# Mutating a minibinder against a DUF5626 family protein

The target is a DUF5626 family protein, or possibly one domain of it.

Target sequence: MNYTTGSTMYLPYGSYTRKVTGTSIAVSMGFTAKTYVSKNTANTKITSATNPWGQAWLGSLDTPTLSRPSKKSAKVTSQFTNNVASTTVWVKGTIVENHKLVTTYFL

The binder is an 86-residue helical minibinder that starts as: KKYPLVSKRMFRMMRRRLREFMEENYRYYKRKGGKALKIVDRLYKAYKHLDKAMDKAKSEETETNLAQIGIGLKAALKKVIEEDEQ

The site spans strands and loops of the target. It includes hydrophobic I25, W57, L58, F80, F106 and L107, polar S24, N83 and T87, and the first few residues of the chain. The binder faces it with helices 1 and 3 and its opening loop.

Nothing here is measured: all structures and effects on binding are a model's predictions. Each mutant is made from, and compared with, the baseline, meaning the best design so far.

## 1. N25E

Does N25E make this a better or a worse binder?

A worse one, by prediction. In the baseline, binder N25 on helix 1 hydrogen-bonds to target N2. Glutamate is longer and charged, and may not keep that bond, but the mutant cannot be placed reliably enough to tell.

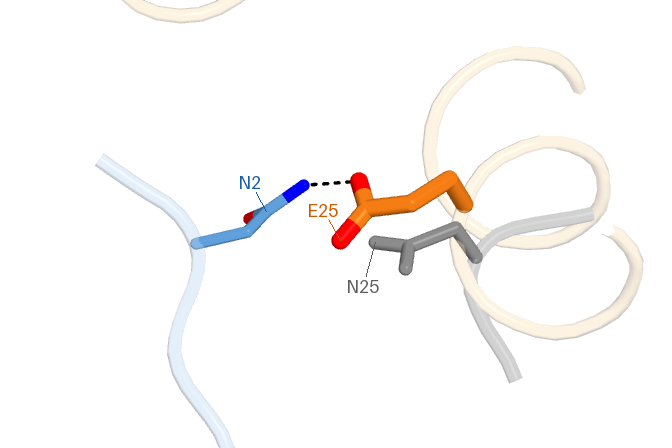
N25E beside target N2, with the old side chain gray, the new one orange and the target blue. In every panel, a dashed line is a polar contact in that particular model; only those that persist from model to model count as bonds in the text.

## 2. N25D

Is N25D an improvement over the baseline?

No, it is a predicted step backward, again with an uncertain binding position. Aspartate matches asparagine in size, so length alone cannot explain both results. Negative charge, or losing the amide's ability to donate a hydrogen bond to target N2, could.

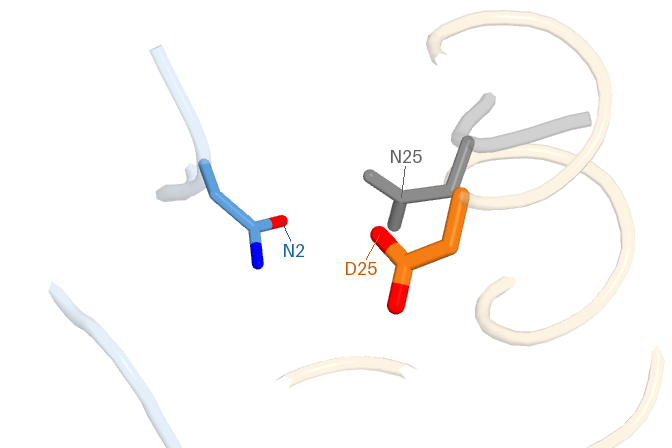
N25D beside target N2.

## 3. L18M

Does L18M hurt or help binding?

It hurts, the model predicts. Binder L18 on helix 1 rests against target I25. Flexible methionine may fit there less snugly than branched leucine, though there is no dependable mutant complex to inspect.

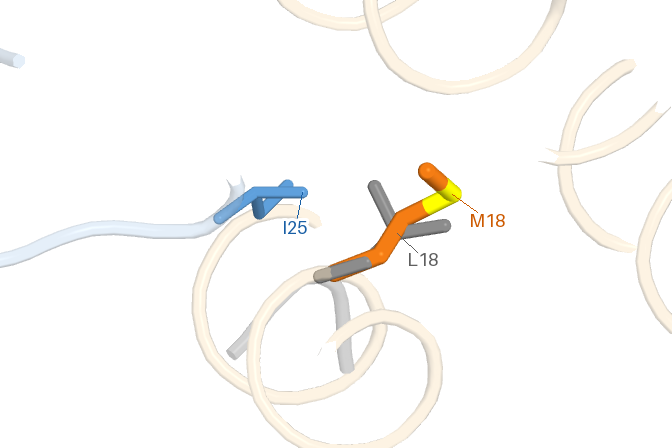
L18M beside target I25.

## 4. K1Q, Y28Q and I71F

What's the verdict on K1Q, Y28Q and I71F together?

Unfavorable, with weaker predicted binding and no settled placement. In the baseline, binder K1 makes a backbone hydrogen bond with target N83, binder Y28 has no lasting contact, and binder I71 on helix 3 nestles among target I25, A26, L58 and F80. Phenylalanine may crowd that cluster, but no single mutation can be blamed.

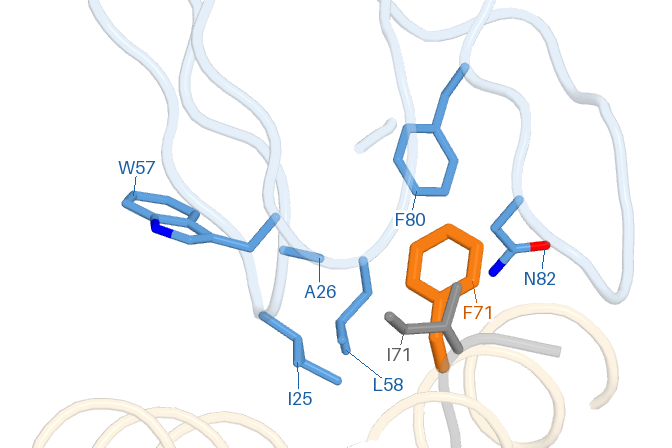
I71F with target I25, A26, W57, L58, F80 and N82.

## 5. K74H

Is the binder better or worse with K74H?

Better, by prediction, and this mutant becomes the baseline. On helix 3, histidine keeps lysine's contact with target I25 and its hydrogen bond to the backbone of target L107. Binder K78 trades packing against target T87 for a hydrogen bond to it, while binder M14 leaves target W57. The stiffer histidine may do the same job with less flexibility to give up.

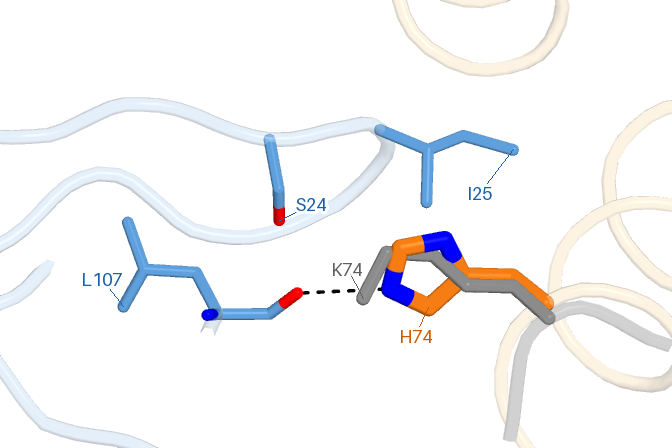
K74H with target S24, I25 and L107.

## 6. K78W

Does K78W improve on the baseline?

No, the model sees a setback. Binder K78 on helix 3 hydrogen-bonds to target T87 and the backbone of target T88 and F106. Tryptophan lies against target N2, Y3, T4 and F106 but makes none of those bonds, and binder E82 loses contact with target F106. The added surface apparently does not repay these losses.

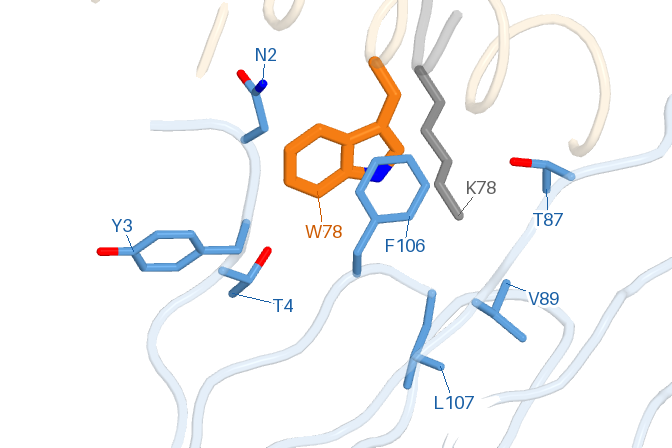
K78W with target N2, Y3, T4, T87, V89, F106 and L107.

## 7. K1F

Does K1F help binding or hurt it?

It is predicted to hurt. The backbone hydrogen bond between binder K1 and target N83 gives way to a glancing contact, and binder Y3 leaves target N82. Since phenylalanine has the same backbone, its ring probably acts by shifting the opening loop.

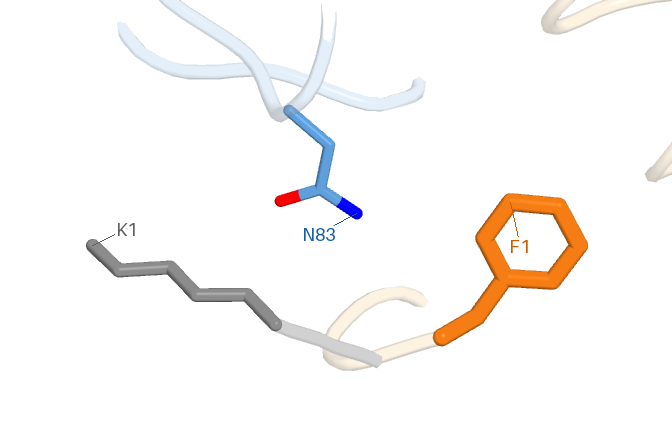
K1F beside target N83, with the old binder overlaid on the new pose.

## 8. G70E

How does G70E fare?

Neutrally: predicted binding is about unchanged, so the baseline stays. Binder G70 on helix 3 only grazes target I25, and glutamate finds no regular partner. Other shifts may cancel out: binder M14 gains target W57 and L58, for example, while binder I71 loses target I25.

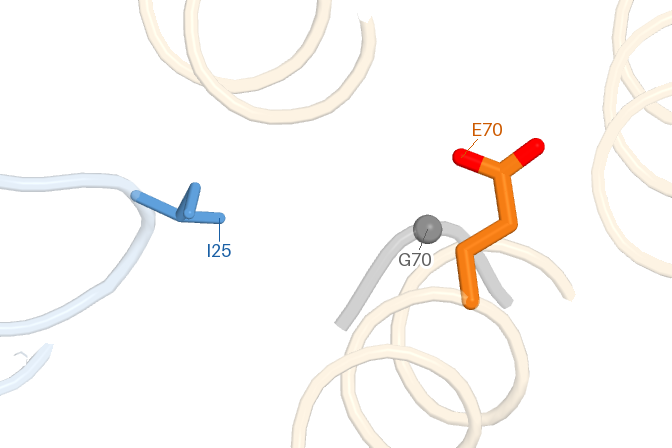
G70E beside target I25.

## 9. M10L, R17M and N25T

Do M10L, R17M and N25T make a better or a worse binder?

A worse one in the model. All three sit on helix 1. Binder position 10 loses target W57, position 17 keeps target S24 and I25 but loses T23, and position 25 loses its hydrogen bond to target N2. The helix seems to hold less of the target, though the mutations' effects cannot be separated.

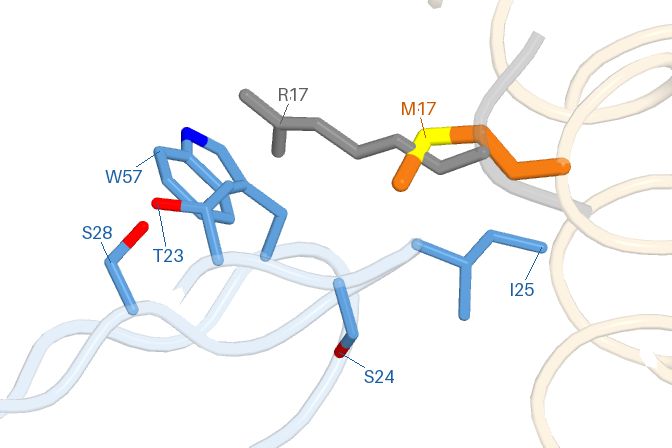
R17M with target T23, S24, I25, S28 and W57.

## 10. E85L

Is E85L an advance on the baseline?

Yes, a predicted improvement, and it is carried forward. At the end of helix 3, glutamate lies against target M1, whereas leucine meets target Y3. Binder H74 also gains packing against target L107. A nonpolar side chain plausibly suits the target's methionine and tyrosine better than a charged one.

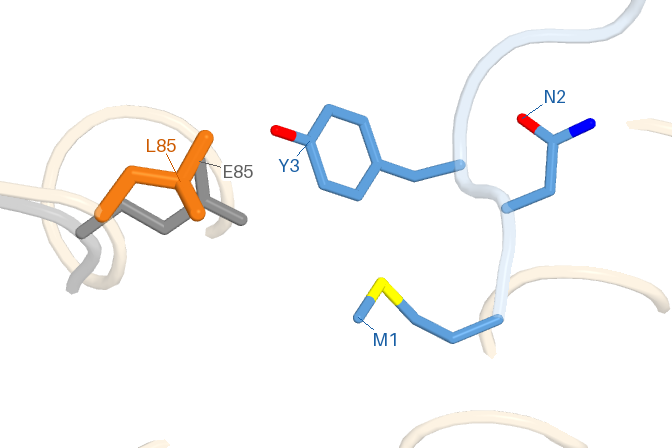
E85L with target M1, N2 and Y3.

## 11. E20R

Does E20R hurt or help?

Neither, by prediction, so it is not kept. Binder E20 on helix 1 has no consistent target contact, and arginine merely brushes target T4, T5 and Y105. The position seems too peripheral for this charge reversal to matter.

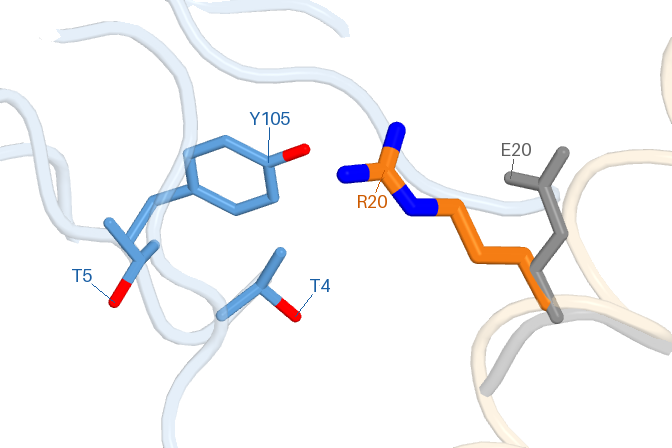
E20R with target T4, T5 and Y105.

## 12. A75L

What's the verdict on A75L?

Very favorable: predicted binding improves greatly, giving a new baseline. Binder A75 on helix 3 scarcely reaches target A85, while leucine settles against target F80 and T87, probably filling space that alanine leaves empty. Binder R17 also gains a hydrogen bond to target S28, and binder M13 and Q68 meet target W57 and L58, respectively. Among the losses is binder K78's bond to the backbone of target F106.

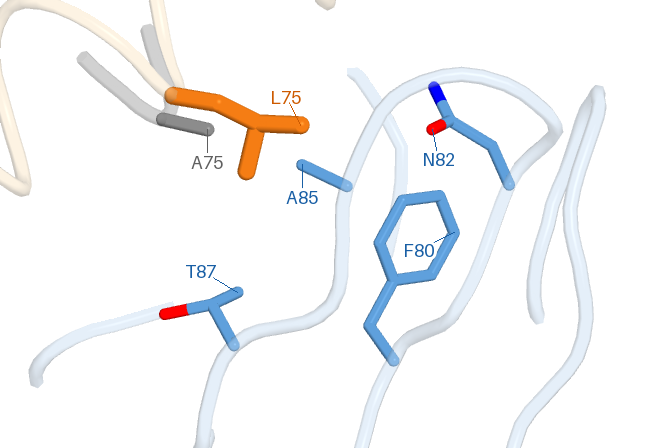
A75L with target F80, N82, A85 and T87.

## 13. E82K

Does E82K leave the binder better or worse?

Far worse, the model predicts. Both side chains lie against target F106 from helix 3, so that contact does not explain the drop. Farther away, binder M13, M14 and R17 lose target W57, I25 and T23, respectively, while the opening loop gains contacts. A positive charge one turn from binder K78 may disturb how the binder sits.

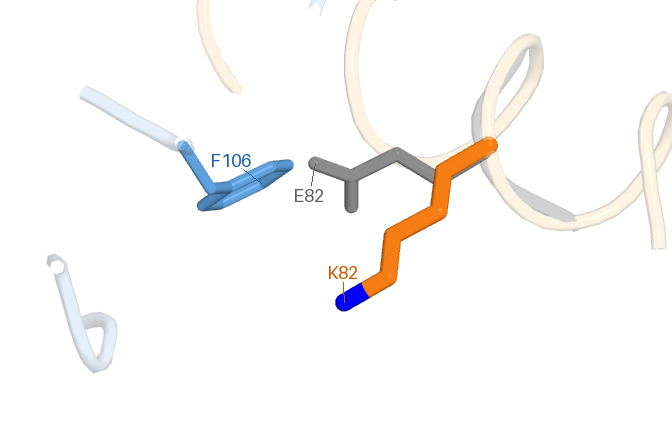
E82K beside target F106, with the old binder overlaid on the new pose.

## 14. Y28H, Q68S and I81L

Do Y28H, Q68S and I81L improve on the baseline?

No, the mutant is predicted to be on par and is not kept. Binder position 28 gives up the contacts it now has with target M1 and N2, and position 68 loosens from target L58. Leucine at binder position 81 meets target N2 and F106 as isoleucine does. A new hydrogen bond from binder E82 to target T87 may offset the losses.

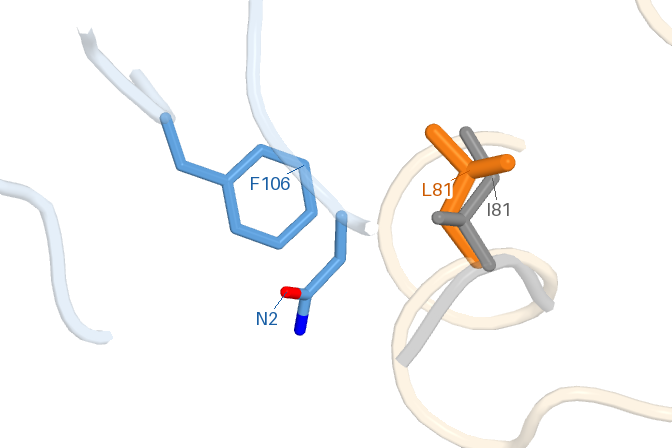
I81L with target N2 and F106.

## 15. R31K, D41E and Q68N

Do R31K, D41E and Q68N hurt or help binding?

Together they help, by prediction, and all three enter the baseline. Binder positions 31 on helix 1 and 41 on helix 2 have no persistent target contact before or after. On helix 3, the shorter N68 still meets target L58, and binder L85 regains a lapsed contact with target Y3. These small shifts do not clearly explain the gain or single out a mutation.

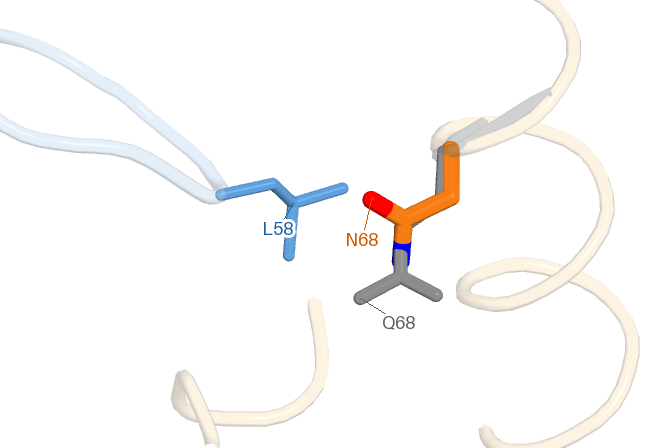
Q68N beside target L58.

## 16. K1L, F21S and I81D

How do K1L, F21S and I81D fare together?

Very unfavorably, with much weaker predicted binding and no trustworthy complex. In the baseline, binder F21 and I81 both lean on target F106, and binder K1 has its backbone bond with target N83. Serine and aspartate probably strip hydrophobic cover from F106, although K1L may also contribute.

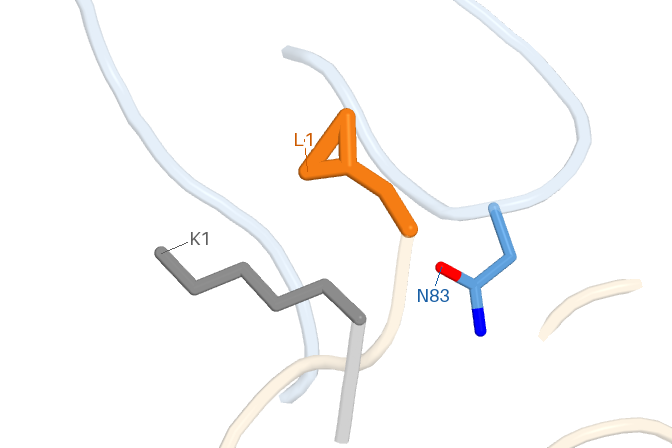
K1L beside target N83.

## 17. Y28K

Is Y28K an improvement over the baseline?

No, it is comparable in the model, and tyrosine stays. Binder Y28 on helix 1 rests on target M1, whereas lysine only skims target N2 and Y3. This contact at the rim appears to contribute little.

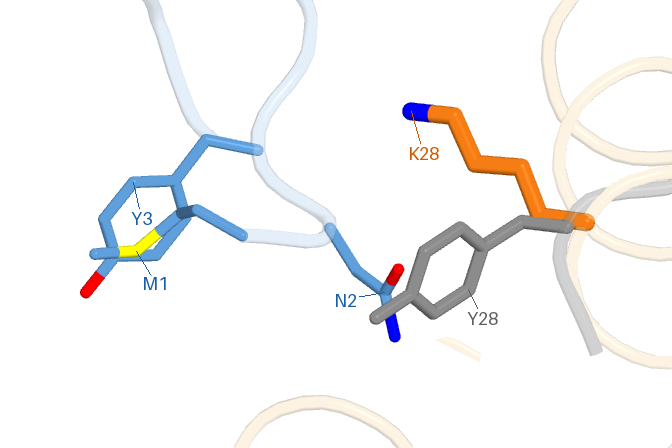
Y28K with target M1, N2 and Y3.

## Which design comes out best?

The best design carries R31K, D41E, Q68N, K74H, A75L and E85L. It is predicted to bind far better than the starting design, and its interface is modelled with confidence.

Final sequence: KKYPLVSKRMFRMMRRRLREFMEENYRYYKKKGGKALKIVERLYKAYKHLDKAMDKAKSEETETNLANIGIGLHLALKKVIEEDLQ

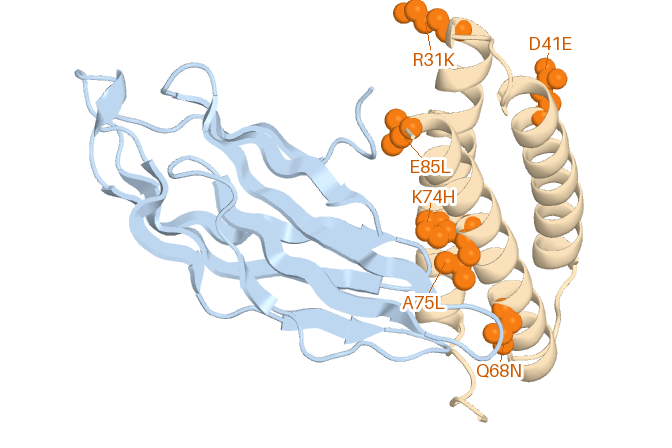
The final complex, with the target pale blue, the binder pale orange and side chains that differ from the start as orange spheres.

## What does this target want from a binder?

The predictions favor a broad, closely fitted hydrophobic face. Binder M14, L18 and I71 gather around target I25, while binder M10 and M14 meet target W57, and binder Y3, V6 and I71 cover target L58. Leucine rather than alanine at binder position 75 reaches target F80 and T87. Binder F21 and I81 cover target F106, and L85 meets target M1 and Y3.

They also favor side chains that can donate hydrogen bonds: binder R17 to target S28 and the S24 backbone, binder H74 to the backbone of target L107, and binder K78 to target T87 and the T88 backbone. Binder K1, N25 and E82 are best left as they are, among the options tried.

On the binder, the predictions disfavor lysine at 82, acidic residues at 25, methionine at 18, phenylalanine at 1 and tryptophan at 78. Phenylalanine at 71 and polar residues at 21 and 81 are also suspect, though tried only in combinations. Positions 20, 28 and 70 look more tolerant.